Redesigning a Minibinder Surface Against the Flagellar Protein FliT

The target is FliT from Pandoraea, a flagellar protein whose family is known for chaperoning other flagellar components; the chain used here may be only one domain of it.

Target sequence: MNSATELLSHYELIAGLTQNMLRAARDGDWDGLIELEKQYRARVDELKPVDAQVPLDDSQRARKHAVIRRILDDDARIRDLATPHLMHLDRLLRSSHQRRALQEAYGNSR

The site lies mostly on helices. Its greasy part includes Trp30, Leu33, Ile34, Leu47, Ile68, Ile71, Leu72 and Leu89. Charged residues are set among these: Asp31, Glu37, Asp51 and Asp75 are acidic, while Arg41, Lys48, Arg69 and Arg79 are basic. A loop around Pro84 and His85 borders the site.

The binder is a 75-residue minibinder with a short first helix followed by five strands.

Starting binder sequence: QILTLNGLAKGMLLRVERDEDGNVVFTFRLKDDDDDDDDDDENLLILIYNPKTKTWKAYLKIGGVIFYYVEVPAQ

A model of the two together, with the target as the first chain:
């Protein structure tokens, strides 16, 4: 994890794991999903201490951001498996985002 | 601006595990831009799928308080 190329390859491995996790969730392969998440979590934990310390040029930074967005899109799509069936949850998440912002501005006692 | 995995992790999946009843429990972080005084445990979305009944439950944990919201069929 010492070079930009190695860092970006690690991000791509994580993106492959989230893609496989999404497929497992869609297929109802819950034990497979749980195993993939353990691998995903281990890879993310390896990345956290070194991520900010690897210098990237503009092209490499753009690549990193694109891969991160793919990872987060996959996570959101896994969450979305529940959201169409939880229409009230989707509305509450949007209201809760605003409610949390108000709590931070005015305090945490709500 | 630094776009890191932590900087984009507003809805980041933190773990997937089974509970003692066999449900599949998803934990997502809901923090926007966390500085530090609040760890990722403070604002969580917890989704629980029961594969026997094919239903979801959803909980929000905000400021250490858990709110129960919805149970609906998965399909």
């Amino acid at each position: 994890m010492n070079s930009a190329t190695e860092l970006l390859s690690h991000y791509e491995l994580i993106a492959g794991l989230t893609q496989n996790m999404l497929r497992a969730a869609r297929d109802g392969d819950w034990d497979g999903l749980i195993e993939l998440e353990k691998q995903y979590r281990a890879r993310v934990d390896e990345l956290k201490p070194v991520d900010a310390q690897v210098p990237l040029d503009d092209s490499q930074r753009a690549r990193k951001h694109a891969v991160i967005r793919r990872i987060l899109d996959d996570d959101a799509r896994i969450r979305d498996l529940a959201t169409p069936h939880l229409m009230h949850l989707d509305r509450l998440l949007r209201s809760s985002h605003q409610r949390r912002a108000l709590q931070e501005a005015y305090g945490n006692s709500r | 601006q630094i776009l890191t995995l932590n900087g984009l992790a507003k809805g980041m999946l933190l773990r997937v595990e089974r509970d003692e009843d066999g449900n599949v429990v998803f934990t997502f972080r809901l923090k926007d831009d966390d500085d530090d005084d609040d760890d990722d445990d403070e604002n969580l979305l917890i989704l629980i799928y029961n594969p026997k009944t094919k239903t979801w439950k959803a909980y929000l944990k905000i400021g250490g308080v858990i709110f129960y919201y919805v149970e609906v069929p998965a399909q």

Structures and outcomes alike were computed, not measured: a structure prediction model's scoring of the interface stood in for the effect of each mutation. Each mutant was built on the current lead, the best design up to that point.

Mutant 1. Two mutations were made together: valine 16 to lysine and tryptophan 56 to methionine. Val16, on the first strand, had packed against the target's Leu33, Ile34 and Glu37; Trp56, on the fourth, had covered the target's Leu81, Ala82 and Leu86. The pair was predicted to weaken binding greatly, and the lead stayed as it was. The model could not place this mutant reliably, so no new contacts can be read. A charged lysine probably suits the greasy surface of Leu33 and Ile34 poorly, but the loss of Trp56 may have mattered as much.

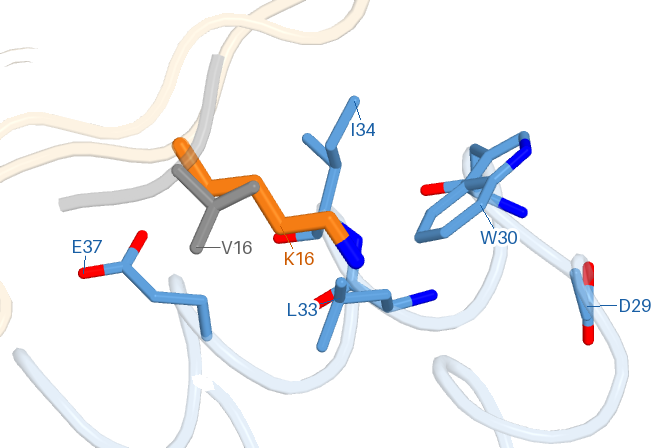
Close-up of valine 16 to lysine, laid onto the earlier design's pose, with the old side chain gray, the new one orange, and target residues Asp29, Trp30, Leu33, Ile34 and Glu37 blue. Throughout, dashed lines are the polar contacts of just the one model drawn; a bond that most other predictions lack is treated as absent in the text.

Mutant 2. Glycine 11 to alanine was tested alone. Gly11 sits in the loop between the helix and the first strand, where it only grazed the target's Asp75 and Arg79. Predicted binding was essentially unchanged, and the glycine was kept. Ala11 made light contact with the target's Tyr40, Leu72 and Asp75. The binder shifted a little: its Leu5 moved from the target's Val44 toward Lys48 and Asp51, and its Leu8 lost Ile68. Alanine is perhaps too small to add much here.

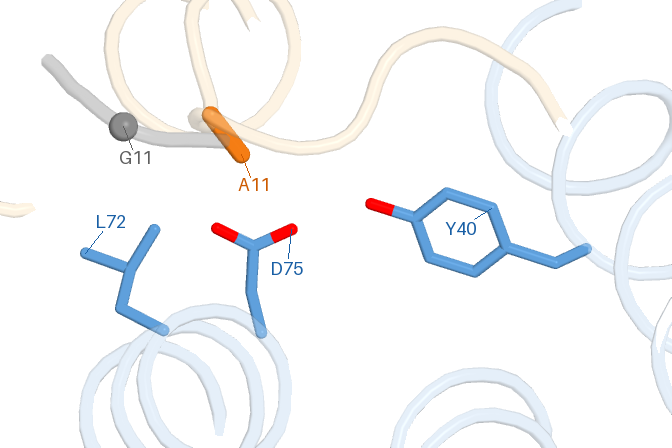
Close-up of glycine 11 to alanine, with the old binder laid onto the new pose and target residues Tyr40, Leu72 and Asp75.

Mutant 3. Phenylalanine 26 to tyrosine was combined with proline 51 to aspartate. Phe26, on the second strand, had packed against the target's Trp30, Leu33 and Ile78, while Pro51, in a loop, lightly touched Trp30. This mutant was predicted to weaken binding, and the lead was retained. Its placement was too uncertain to show what replaced those contacts. Both mutations bring polarity to a largely greasy area, a plausible cause that cannot be assigned to either one.

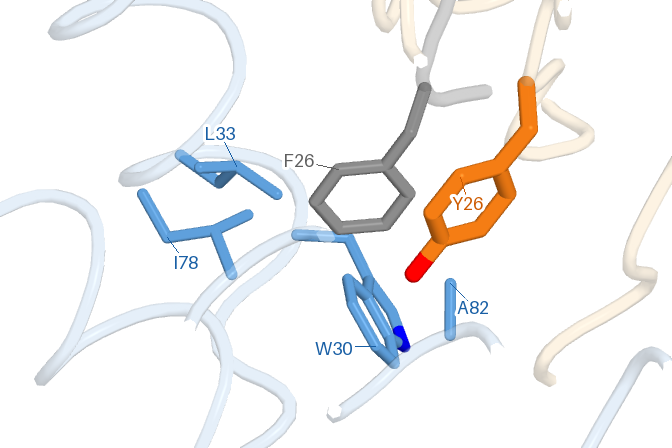
Close-up of phenylalanine 26 to tyrosine beside target residues Trp30, Leu33, Ile78 and Ala82.

Mutant 4. Here glycine 11 became glutamate and arginine 15 became proline. Gly11 still only grazed the target's Asp75 and Arg79; Arg15, on the first strand, lay near the target's Arg41, a like charge. Binding was predicted to weaken, so neither mutation was carried forward. Again the model gave no dependable pose. Glutamate 11 would bring a negative charge near the target's acidic Asp75, which may have contributed, though proline 15 was changed too.

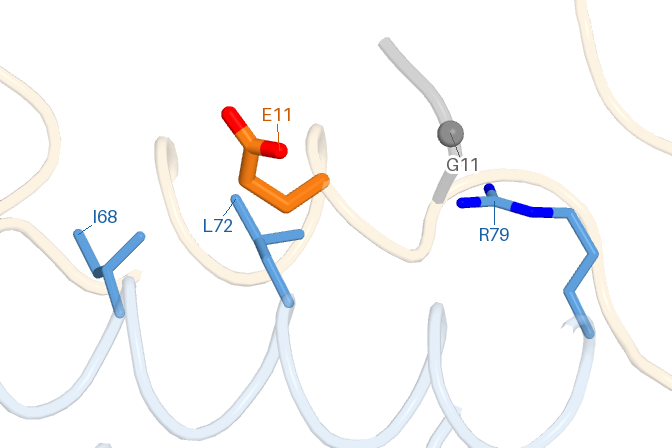
Close-up of glycine 11 to glutamate, laid onto the earlier design's pose, with target residues Ile68, Leu72 and Arg79.

Mutant 5. Three mutations were combined: alanine 9 to isoleucine, leucine 14 to lysine, and tyrosine 69 to valine. Ala9, on the helix, had grazed the target's Leu72; Leu14, on the first strand, had lightly met Glu37 and Arg41; Tyr69, on the fifth strand, had no steady contact. The trio was predicted to strengthen binding and became the current lead. Ile9 now packed against the target's Val44 and Lys48, and Val69 against Leu89, while Lys14 still only skimmed Glu37. The binder also shifted, bringing its Leu3 onto the target's Ile68 and Arg69. Added greasy contact at positions 9 and 69 may explain the gain, but the three were not separated.

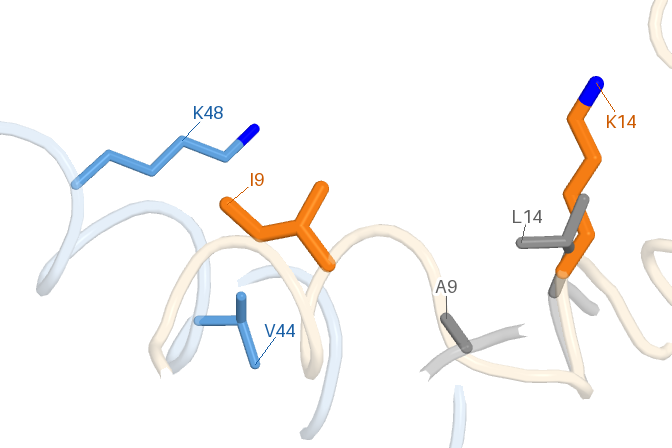
Close-up of alanine 9 to isoleucine and leucine 14 to lysine, with the old binder laid onto the new pose and target residues Val44 and Lys48.

Mutant 6. The mutations were leucine 5 to glutamine, leucine 8 to methionine, and leucine 13 to histidine. On the helix, Leu5 had packed against the target's Leu47, Lys48 and Asp51, and Leu8 against Ile71 and Leu72; in the following loop, the backbone of Leu13 had hydrogen-bonded to Asp75. Together they were predicted to weaken binding, and the lead did not change. Gln5 had no steady contact. Met8 packed against the target's Tyr11, Ile68, Ile71 and Leu72, and His13 kept the backbone bond while adding hydrogen bonds to Glu37 and Asp75. Losing the greasy contact of Leu5 may have outweighed these additions.

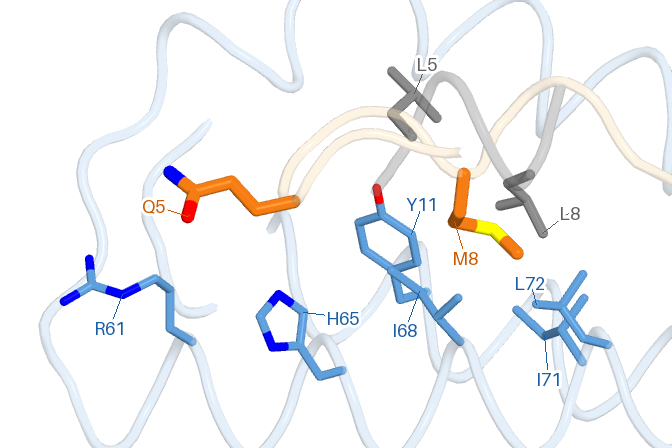
Close-up of leucine 5 to glutamine and leucine 8 to methionine, with the old binder laid onto the new pose and target residues Tyr11, Arg61, His65, Ile68, Ile71 and Leu72.

Mutant 7. Lysine 31 to leucine was a single mutation in a loop where the lysine had no steady contact with the target. It left predicted binding about the same and was not adopted. Leu31 made no steady contact either, which probably accounts for the flat result.

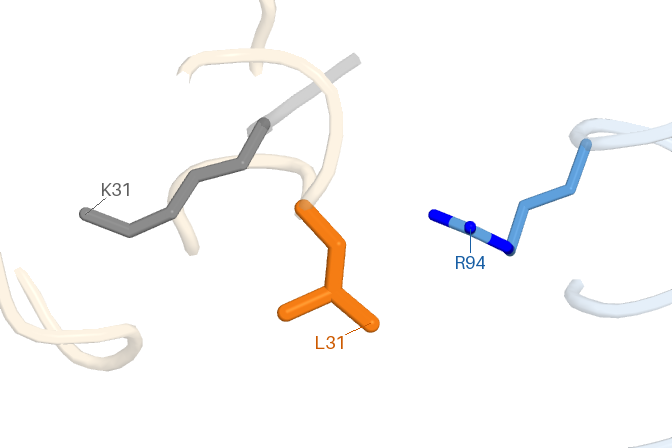
Close-up of lysine 31 to leucine, with target residue Arg94.

Mutant 8. Glutamine 1 to leucine was joined with arginine 18 to glutamine. Gln1, at the start of the chain, had packed against the target's Leu72. Arg18, on the first strand, had formed a salt bridge with the target's Asp31 and packed against Ile34. Predicted binding weakened greatly, and the lead was kept. No reliable pose emerged. Glutamine is neutral and cannot form the salt bridge with Asp31, a likely part of the loss, although leucine 1 was not tested separately.

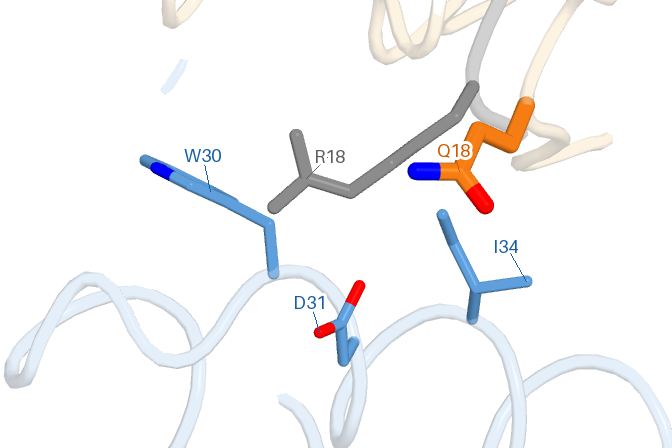
Close-up of arginine 18 to glutamine beside target residues Trp30, Asp31 and Ile34.

Mutant 9. Leucine 5 to glutamate came with alanine 58 to tryptophan. Leu5 still packed against the target's Leu47, Lys48 and Asp51; Ala58, on the fourth strand, lightly touched Leu86 and Leu89. The mutant was predicted to weaken binding and was set aside. Glu5 found no steady partner, whereas Trp58 packed against the target's Leu89. The binder shifted, and its Leu3 lost His65 and Arg69. A charged side chain is probably a poor substitute for leucine beside Leu47, and the added tryptophan did not make up the difference.

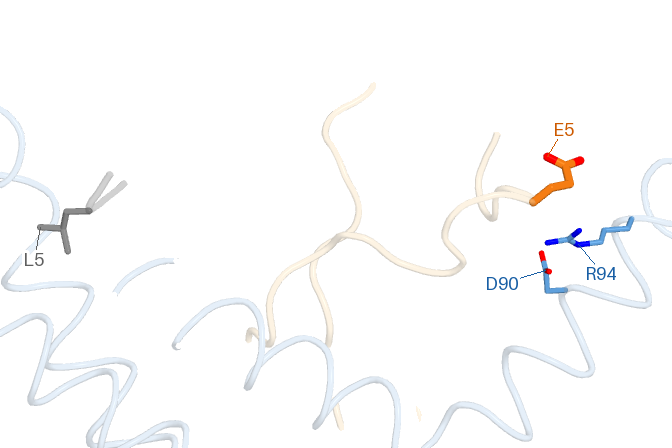
Close-up of leucine 5 to glutamate, with the old binder laid onto the new pose and target residues Asp90 and Arg94.

Mutant 10. Glycine 11 to arginine was made alone, in the loop where the glycine had only grazed the target's Leu72 and Asp75. It was predicted to strengthen binding and became the current lead. Arg11 formed salt bridges with the target's Glu37 and Asp75 and packed against Tyr40. The binder's Leu8 also gained packing on Tyr11 and Ile68, and a backbone hydrogen bond to Tyr40. Because nothing else was changed, the gain belongs to this mutation, most likely through its positive charge between two acidic residues.

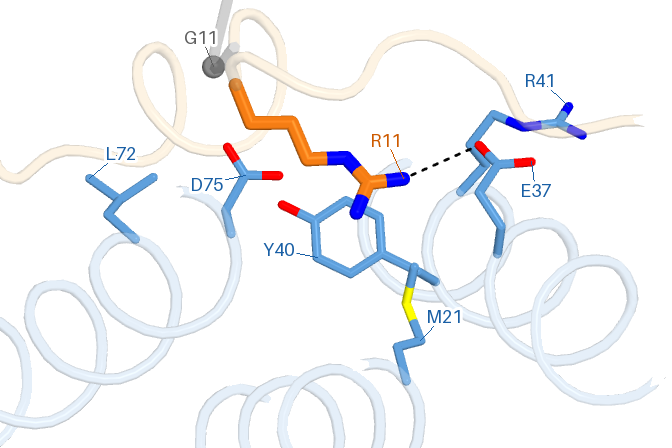
Close-up of glycine 11 to arginine, with target residues Met21, Glu37, Tyr40, Arg41, Leu72 and Asp75.

Mutant 11. Leucine 13 to valine was paired with lysine 31 to arginine. The backbone of Leu13 had hydrogen-bonded to the target's Asp75, and Lys31 had touched nothing steadily. Predicted binding hardly moved, so the lead stood. Val13 kept the backbone bond and packed against the target's Asp75 and Ile78; Arg31 remained without steady contact. Valine and leucine are both greasy and similar in size, which may be why the exchange was tolerated.

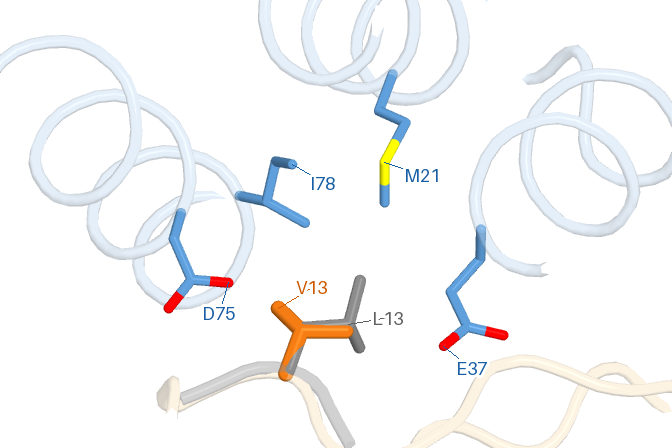
Close-up of leucine 13 to valine, with target residues Met21, Glu37, Asp75 and Ile78.

Mutant 12. Isoleucine 9 to proline and arginine 18 to tyrosine were introduced together. Ile9 had packed against the target's Lys48, and Arg18 had held its salt bridge with Asp31. Binding was predicted to weaken greatly, and both original residues were kept. Pro9 packed against the target's Leu72, and Tyr18 hydrogen-bonded to Asp31 and packed against Ile34, but the binder's Leu8 lost its backbone bond to Tyr40. Neutral tyrosine cannot replace the charge pairing of arginine, which may be part of the cause; the share due to proline is unknown.

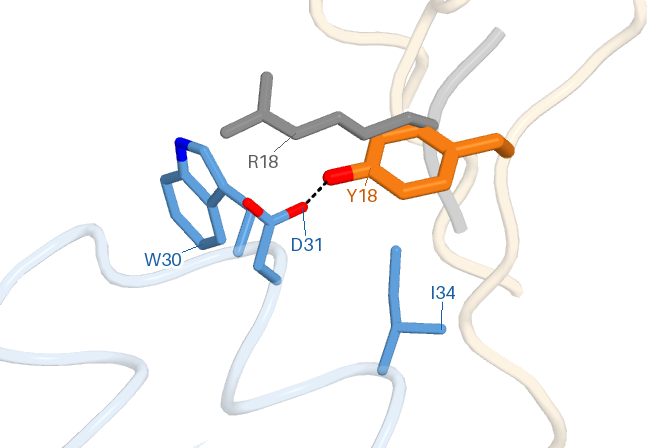
Close-up of arginine 18 to tyrosine, with target residues Trp30, Asp31 and Ile34.

Mutant 13. This one carried leucine 3 to phenylalanine, arginine 15 to alanine, and lysine 31 to glutamine. Leu3, in the loop before the helix, had packed against the target's His65, Ile68 and Arg69. Arg15 had packed against Arg41 despite the like charge, and Lys31 had no steady contact. The combination was predicted to weaken binding greatly and was not carried forward. Phe3 only brushed His65, Ala15 touched nothing steadily, and Gln31 skimmed Leu93 and Arg94. The binder shifted, and its Leu8 lost Ile71, Leu72 and the backbone bond to Tyr40. Phenylalanine may be too bulky for the place Leu3 had filled.

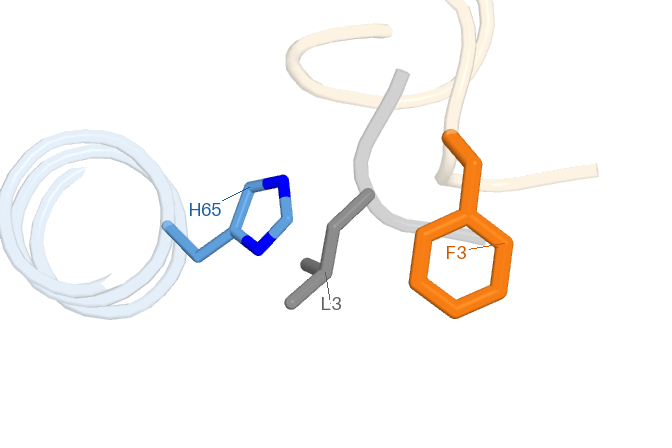
Close-up of leucine 3 to phenylalanine, with the old binder laid onto the new pose and target residue His65.

Mutant 14. Leucine 47 to threonine was combined with phenylalanine 67 to tyrosine. Leu47, on the third strand, had packed against the target's Ala82 and Leu86; Phe67, on the fifth, had no steady contact. The pair was predicted to strengthen binding, and both mutations entered the current lead. The side chain of Thr47 hydrogen-bonded to the backbone of the target's Ala82 while still packing on that residue, and Tyr67 packed against Gln98. The binder's Phe26 also gained Ala82, and its Trp56 gained Pro84. The new hydrogen bond may have helped, but the two mutations were not tested apart.

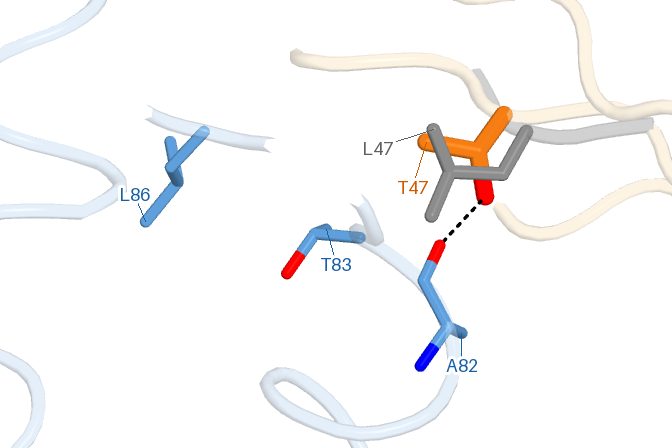
Close-up of leucine 47 to threonine, with target residues Ala82, Thr83 and Leu86.

Mutant 15. The changes were glutamine 1 to methionine, leucine 8 to lysine, and phenylalanine 26 to tyrosine. Gln1 had packed against the target's Leu72 and hydrogen-bonded to Asp73. Leu8 had packed against Tyr11, Ile68, Ile71 and Leu72, and Phe26 against Trp30, Leu33 and Ala82. Predicted binding weakened greatly, leaving the lead in place. Met1 barely met Leu72, Lys8 had no steady contact, and Tyr26 kept Leu33 and Ala82 but lost Trp30. A charged lysine probably fits badly among the greasy residues that Leu8 had covered, though all three changes may have contributed.

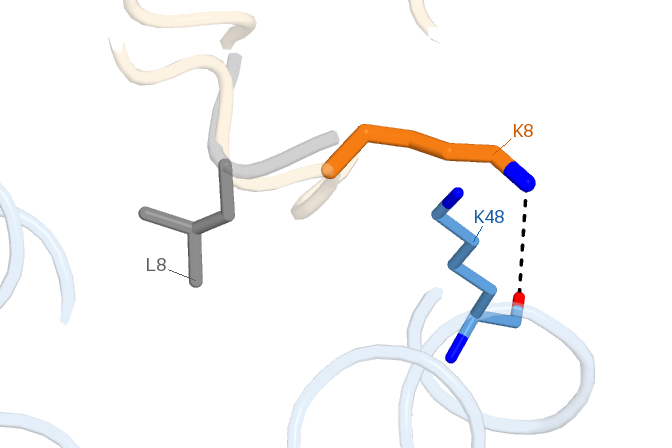
Close-up of leucine 8 to lysine, with the old binder laid onto the new pose and target residue Lys48.

Mutant 16. Methionine 12 to arginine was made with tyrosine 68 to phenylalanine. Met12, in the loop after the helix, had packed against the target's Ala76 and Arg79, with its backbone hydrogen-bonded to Asp75; Tyr68, on the fifth strand, had no steady contact. Together they were predicted to strengthen binding and joined the current lead. Arg12 kept the backbone bond and packed against Arg79, a like charge, while Phe68 lightly touched Gln98. These contacts do not explain the gain.

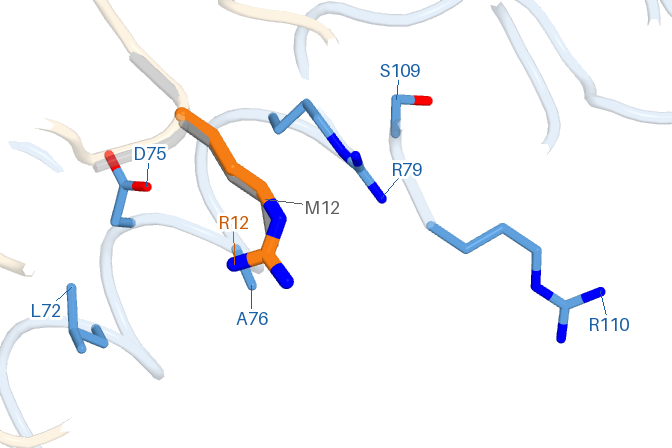
Close-up of methionine 12 to arginine, with target residues Leu72, Asp75, Ala76, Arg79, Ser109 and Arg110.

Mutant 17. Isoleucine 2 to glutamate was joined with glycine 7 to aspartate. Both original residues had only grazed the target's Leu72. Predicted binding stayed about the same, and neither mutation was adopted. Glu2 lightly touched His65 and Asp7 still skimmed Leu72, while the backbones of the binder's Gln1 and Leu3 gained hydrogen bonds to His65. Side chains with so little contact probably had little influence.

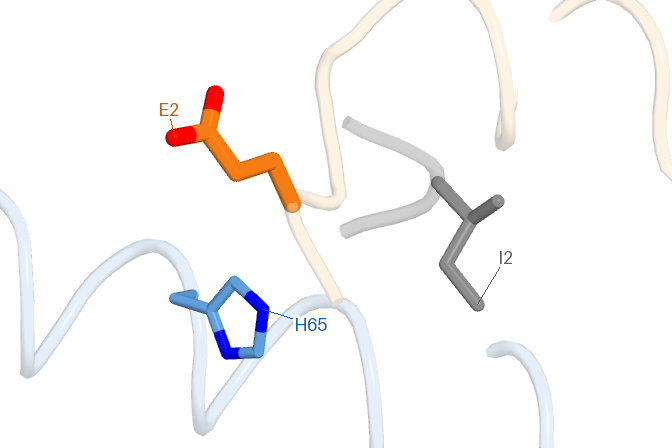
Close-up of isoleucine 2 to glutamate, with the old binder laid onto the new pose and target residue His65.

The best design overall was therefore mutant 16, predicted to bind far more strongly than the start. It carried isoleucine 9, arginine 11, arginine 12, lysine 14, threonine 47, tyrosine 67, phenylalanine 68 and valine 69.

Final binder sequence: QILTLNGLIKRRLKRVERDEDGNVVFTFRLKDDDDDDDDDDENLLITIYNPKTKTWKAYLKIGGVIYFVVEVPAQ

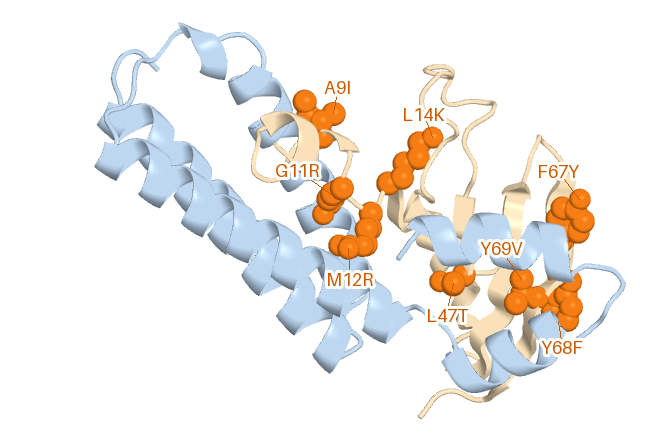
The whole final complex, with the target pale blue, the binder pale orange, and the side chains that differ from the start shown as orange spheres.

What this target wants from a binder, according to the predictions, is a greasy surface with positive charges at chosen points. The clearest lesson is at position 11, where arginine helped on its own by facing the target's Glu37 and Asp75; alanine there changed nothing, and glutamate appeared only in a weaker pair. Position 18 also favored arginine, opposite Asp31: glutamine and tyrosine both came with large losses, though each had a companion mutation.

Along the helix and the loop before it, the predictions favored leucine at positions 3, 5 and 8 and isoleucine at 9, facing the target's Leu47, Ile68, Ile71 and Leu72. Polar or charged replacements at 5 and 8 are best avoided, as is phenylalanine at 3, with the caution that all were tested in combinations. On the strands, valine 16, phenylalanine 26 and tryptophan 56 appear to need their greasy character against Trp30, Leu33 and Ala82, again on combined evidence. Threonine 47 looked favorable near Ala82, and position 13 accepted leucine or valine while its backbone held Asp75. Arginine 12 belonged to a favorable pair, but its benefit remains unexplained. Position 31, with little or no contact, offered little to gain.